# Minibinder variants against a YqeG family phosphatase

The target was the YqeG family HAD IIIA-type phosphatase from Clostridiaceae bacterium.

Target sequence: MLKRWYENSLKPDYRAKDLLSIDWAEFKANGIKFVFLDIDNTLAKHGSRQADDYAREAVNLIESFDLSICILSNALSDRIADYANSLNVSYMAQANKPSTKKILRKLTELNLQPEQTLMIGDQIFTDIWAGKRAGCVTIMVEQRFANEAIQIRFKRKLERFLFNRYEKFS

Starting minibinder, 68 residues: SRVAELRQEVRLWRDPIIQFAQSIQGIAEDGADDPPNALDVRMGKLLLAEMIAQRERVVRDLRRAERQ

Predicted starting complex, target first:
């Protein structure tokens, strides 16, 4: 019961080191058309308002496969808007992940099904949970910036504790 | 030092526990009566209880270390 719930709700469908290592061609060939990206420690250093070279390269790579991008963040809209505008991509701030309301509304507006959509982030209890609940294909990436904030380190420690606990039961 | 590390860990648990509880509440607000959401809320509450228990274990370890 607990194991099945973990697998359906929290276990990422895929894992990758970073955005550049994802086999985008394979996902495109399998019907993916749209990508939700978390910002902090997935695409950007925590708190950033401007994209760096990695983020630009990642966006360029994804878009080269004719995949559209939306930044999806729980953070407040002014920083997220600045960051998304620096990459010329769409965004949704204050997404309240793992709530799926904004995700499903956006997909309906775009006439997309969740299974045509990637949800990519570094946090199980927001990014992955939201994606799984919405029916998206989920990819968990490694956190880009170690030692950014004590709170981020603590979330990693907690997630590793809970992940290892459930993995041991599988 | 071990005491200093344990004090830091106790302080670090508070905000993540609060944030996780808010995540569960957000799911309930998506529609608490929908069976998939109700399951997620119930299971999320079990994980929240485990997070609280983990912090309590760290508090106990800290108190033991402070007595030495």

All structures and binding outcomes described here were computed, and none was measured.

## Glu9Tyr

The model suggested that Glu9Tyr left affinity where it was in the starting design, the initial template. In the binder's first helix, Glu9 had formed a salt bridge with target Lys157, and tyrosine packed against that lysine instead. The charge pair appeared replaceable, and the template was unchanged.

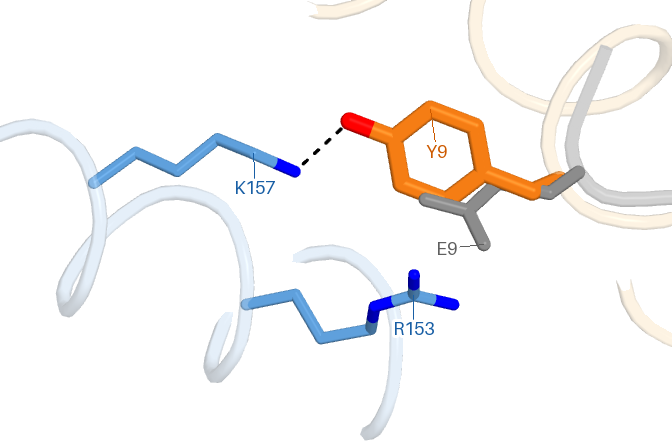
Glu9Tyr near target Arg153 and Lys157, with the old binder laid onto the new pose, the old side chain gray, the new one orange and target residues blue. Throughout, dashed lines are the polar contacts of just the one model drawn; the description keeps to bonds found in a majority of the models.

## Asn37Trp

Following Asn37Trp, the binder was predicted to bind more weakly. Asn37, in the second helix, had hydrogen-bonded to target Arg133, whereas tryptophan only rested against it. A small polar partner probably suited this arginine better, and Asn37 stayed.

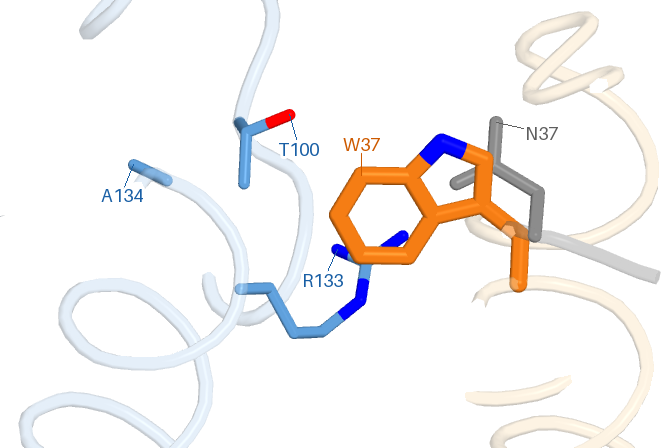
Asn37Trp beside target Thr100, Arg133 and Ala134.

## Glu9Ile

With the template as the baseline, Glu9Ile kept predicted affinity about level. Isoleucine gave up the salt bridge to target Lys157 and found no lasting partner, again suggesting that the bridge was dispensable. The mutation was not kept.

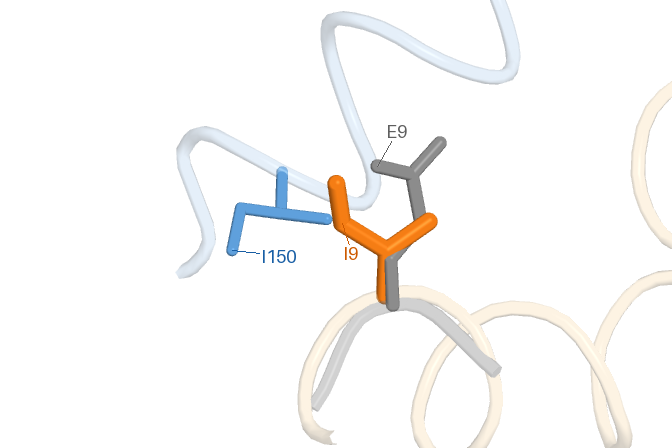
Glu9Ile near target Ile150, with the old binder laid onto the new pose.

## Leu12Trp and Ile27Phe

The Leu12Trp and Ile27Phe variant, set against the template, was a weaker binder in the model. In the first helix, position 12 moved from target Ile150 and Phe154 to Arg153 and Lys157, while position 27 stayed against target Pro98, Trp129 and Arg133. Binder Asn37 lost its hydrogen bond to that arginine. Either larger side chain might have disturbed the fit, and the pair was dropped.

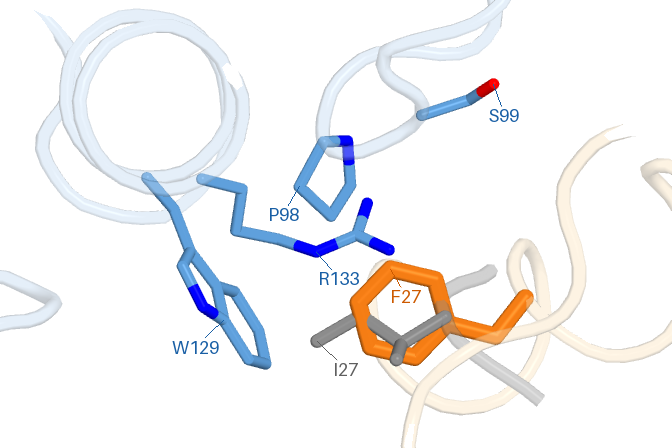
Ile27Phe among target Pro98, Ser99, Trp129 and Arg133.

## Leu12Trp

The model suggested that Leu12Trp alone left affinity about where it was. Tryptophan packed against target Ile150 and Phe154, as leucine had, and was not adopted. The preceding loss therefore pointed to Ile27Phe or to the combination, perhaps through crowding near target Arg133.

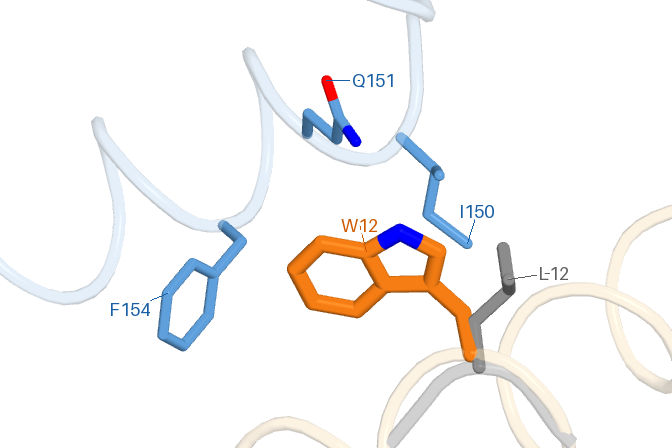
Leu12Trp beside target Ile150, Gln151 and Phe154, with the old binder laid onto the new pose.

## Trp13Val and Glu29Trp

Following Trp13Val and Glu29Trp, both in the first helix, the binder was expected to bind about as strongly as before. Valine retained the contact with target Phe154 but no longer reached Leu158. Position 29 kept its backbone hydrogen bond to target Lys101 and added packing against Asn96. The effects could have been small or could have cancelled, and neither mutation was kept.

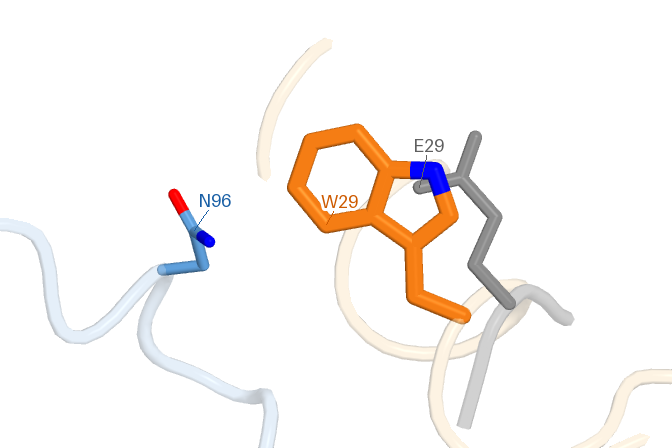
Glu29Trp next to target Asn96.

## Trp13Phe and Glu50Ser

Relative to the template, Trp13Phe with Glu50Ser held computed affinity at baseline. Phenylalanine lay against target Phe154 but lost Leu158. In the second helix, serine gave up the salt bridge to target Arg165 and only grazed that residue and Phe161. Neither lost contact seemed essential, and the template stood.

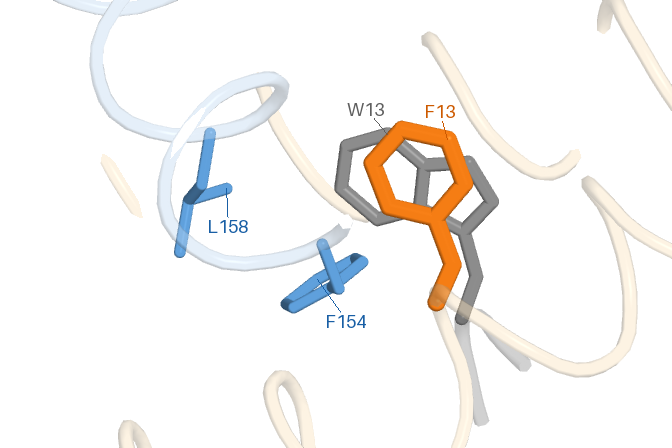
Trp13Phe beside target Phe154 and Leu158.

## Leu39Val and Asp40Ile

The Leu39Val and Asp40Ile variant was a weaker predicted binder than the template. In the second helix, valine lost leucine's packing against target Trp5. Isoleucine still touched target Trp129 but could not reproduce the aspartate's hydrogen bonds to Trp5 and Ser9 or its salt bridge with Arg133. Losing that polar network was a plausible cause, although the mutations were not separated. Both were discarded.

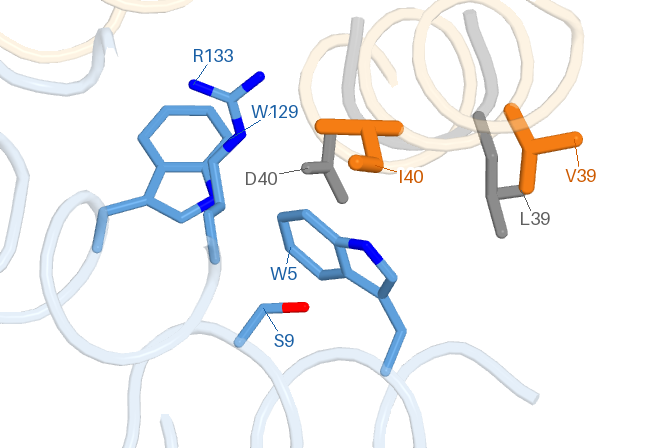
Asp40Ile and Leu39Val with target Trp5, Ser9, Trp129 and Arg133.

## Pro16Gln

The model suggested that Pro16Gln left affinity higher than before. Proline, in the first helix, had only brushed target Gln151 and Phe154, whereas glutamine packed against Phe125, Phe154 and Leu158. Elsewhere, binder Glu5 gained a salt bridge with target Arg153, and binder Trp13 reached target Phe161. Proline lacks the backbone amide hydrogen that helices use for bonding, so replacing it may have improved helix geometry as well as filling space. This variant became the template.

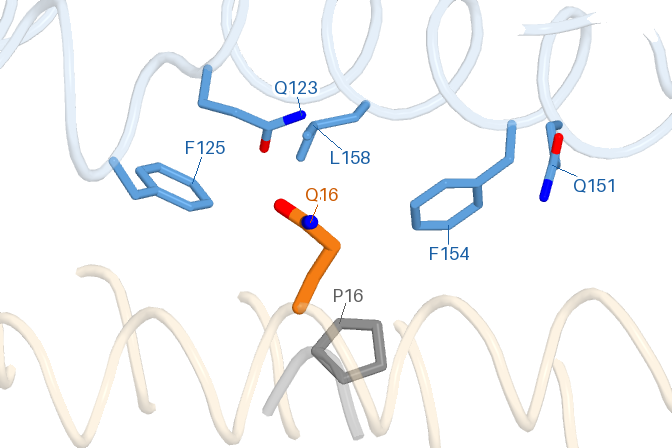
Pro16Gln among target Gln123, Phe125, Gln151, Phe154 and Leu158.

## Glu50Ala

Following Glu50Ala, modelled binding was about as strong as before. Alanine lost the salt bridge to target Arg165 but still packed against it. As in the serine variant, the charge seemed to matter little. The template retained Glu50.

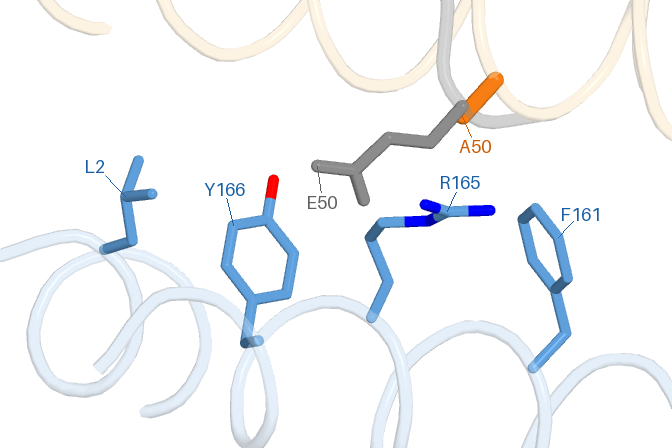
Glu50Ala near target Leu2, Phe161, Arg165 and Tyr166.

## Asp40Tyr and Leu47Met

With the template as the baseline, Asp40Tyr with Leu47Met lowered predicted affinity sharply. Asp40 had engaged target Trp5, Trp129 and Arg133, while Leu47, further along the second helix, had packed against target Phe161, Leu162 and Tyr166. The variant could not be placed reliably on the target, so no new contacts explained the result. A bulky ring in the aspartate's polar site was a reasonable suspect, but methionine could not be cleared. Both were dropped.

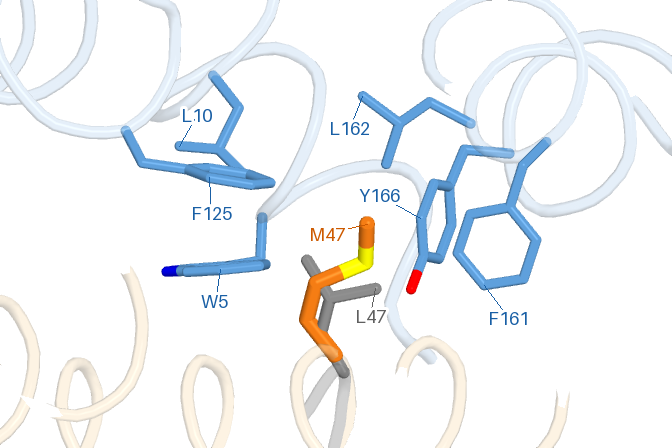
Leu47Met near target Trp5, Leu10, Phe125, Phe161, Leu162 and Tyr166, with the variant laid onto the earlier design's pose.

## Asp61Arg

The Asp61Arg variant, set against the template, was an equivalent binder in the model. Neither side chain made lasting contact with the target from this site late in the second helix. The template stayed as it was.

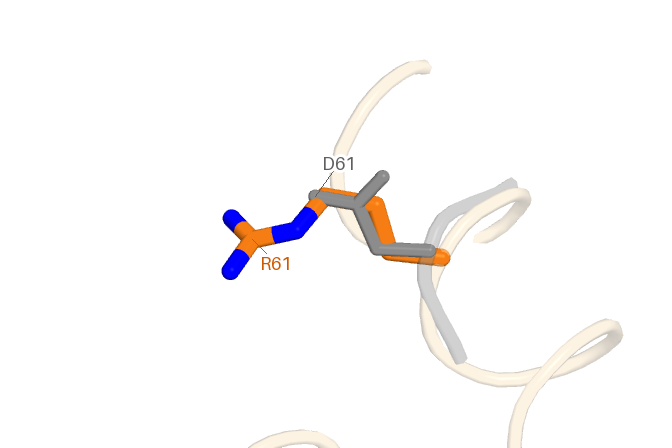
Asp61Arg, with no target residue close enough to be drawn.

## Gly26Ala and Asp61Arg

The model suggested that Gly26Ala with Asp61Arg raised affinity. Gly26, in the first helix, had lacked a stable target contact, and alanine lightly touched target Asn96, Pro98 and Ser99. Binder Arg61 now lay near the like charge of target Lys157, an unlikely source of benefit. Since Asp61Arg alone had been neutral, Gly26Ala was the probable contributor, perhaps because alanine favors a helix more than glycine does. Both mutations entered the template.

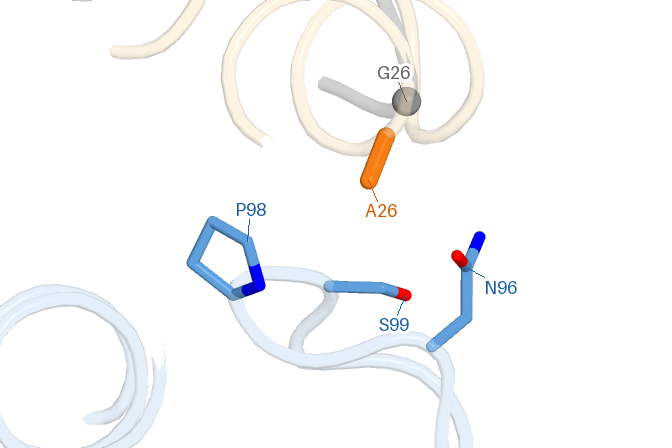
Gly26Ala beside target Asn96, Pro98 and Ser99.

## Asn37His and Leu47Lys

Following Asn37His and Leu47Lys, the binder was predicted to bind more weakly. Histidine lost the hydrogen bond to target Arg133 and scarcely reached it. Lysine kept contact with target Phe161 and Leu162 but lost Tyr166, and it brought a charge into a hydrophobic patch. Either change could have been costly, and neither was kept.

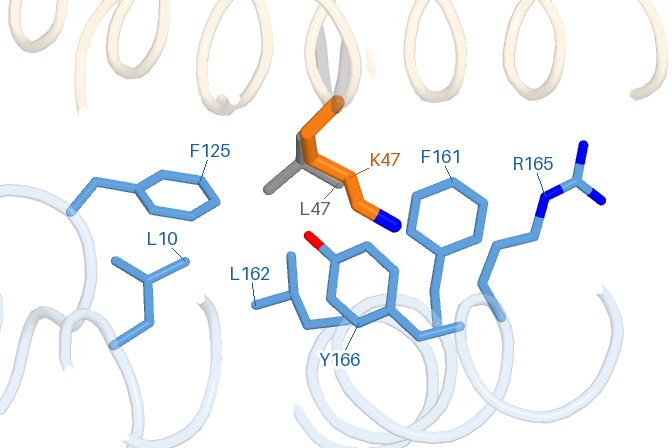
Leu47Lys among target Leu10, Phe125, Phe161, Leu162, Arg165 and Tyr166.

## Phe20Leu

Compared with the template, Phe20Leu raised computed affinity. Both side chains packed against target Phe125 and Trp129 from the first helix, so the direct contacts did not explain the gain. The smaller leucine may have let the helix settle better, since binder Gln19 gained packing against target Thr126 and binder Glu29 a hydrogen bond to target Asn96. The mutation was carried forward.

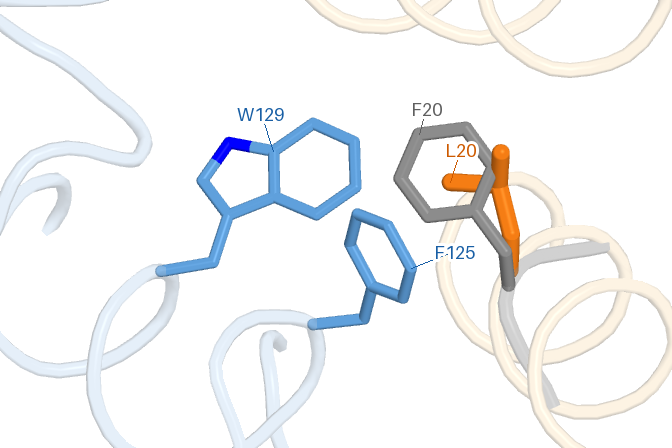
Phe20Leu against target Phe125 and Trp129.

## Gln16Leu

The Gln16Leu variant was predicted to be about equivalent to the template. Leucine preserved the packing against target Phe125, Phe154 and Leu158 but lost the hydrogen bond that glutamine by then made to target Gln123. Binder Gln19 picked up a bond to that residue. The earlier gain at position 16 thus probably reflected packing or proline removal more than the amide itself. Gln16 stayed.

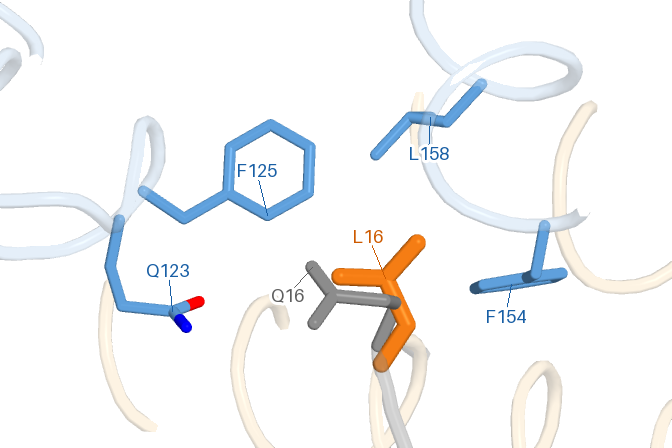
Gln16Leu among target Gln123, Phe125, Phe154 and Leu158.

## The resulting design

The best design carried Pro16Gln, Phe20Leu, Gly26Ala and Asp61Arg. Its predicted binding was far better than that of the start, and its interface was modelled with confidence.

Final sequence: SRVAELRQEVRLWRDQIIQLAQSIQAIAEDGADDPPNALDVRMGKLLLAEMIAQRERVVRRLRRAERQ

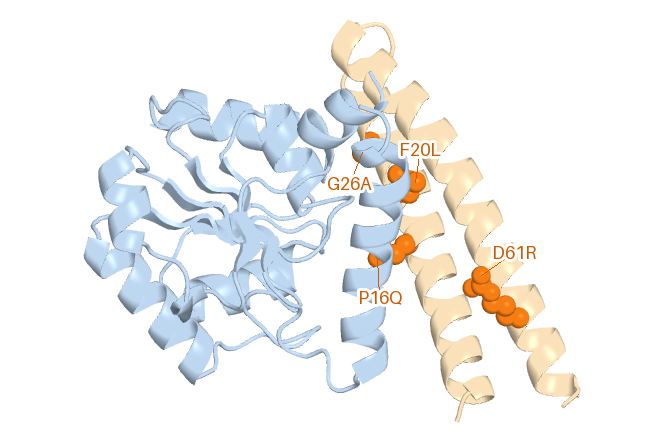
The whole final complex, with the target pale blue, the binder pale orange and side chains that differ from the start as orange spheres.

## What the predictions favored

Along the binder's first helix, the predictions favored helix-forming side chains of moderate size. These were glutamine or leucine at 16 against target Phe125, Phe154 and Leu158, and leucine at 20 against target Phe125 and Trp129. Alanine at 26 and isoleucine at 27 appeared to suit the target loop around Pro98.

Around target Arg133, the favored designs kept small polar partners in binder Asn37, Asp40 and Asp30, the last of which was never varied. They also kept hydrophobic packing from the second helix, with binder Leu39 and Met43 against target Trp5 and binder Leu47 against target Leu162 and Tyr166. Binder positions 9, 12, 13 and 50 were more permissive, and the salt bridges from 9 and 50 appeared optional.

The predictions argued against proline at 16, phenylalanine at 20 and tryptophan at 37. On the less certain evidence of paired mutations, they also disfavored an aromatic ring at 27, a hydrophobic or bulky replacement for Asp40, and a positive charge at 47.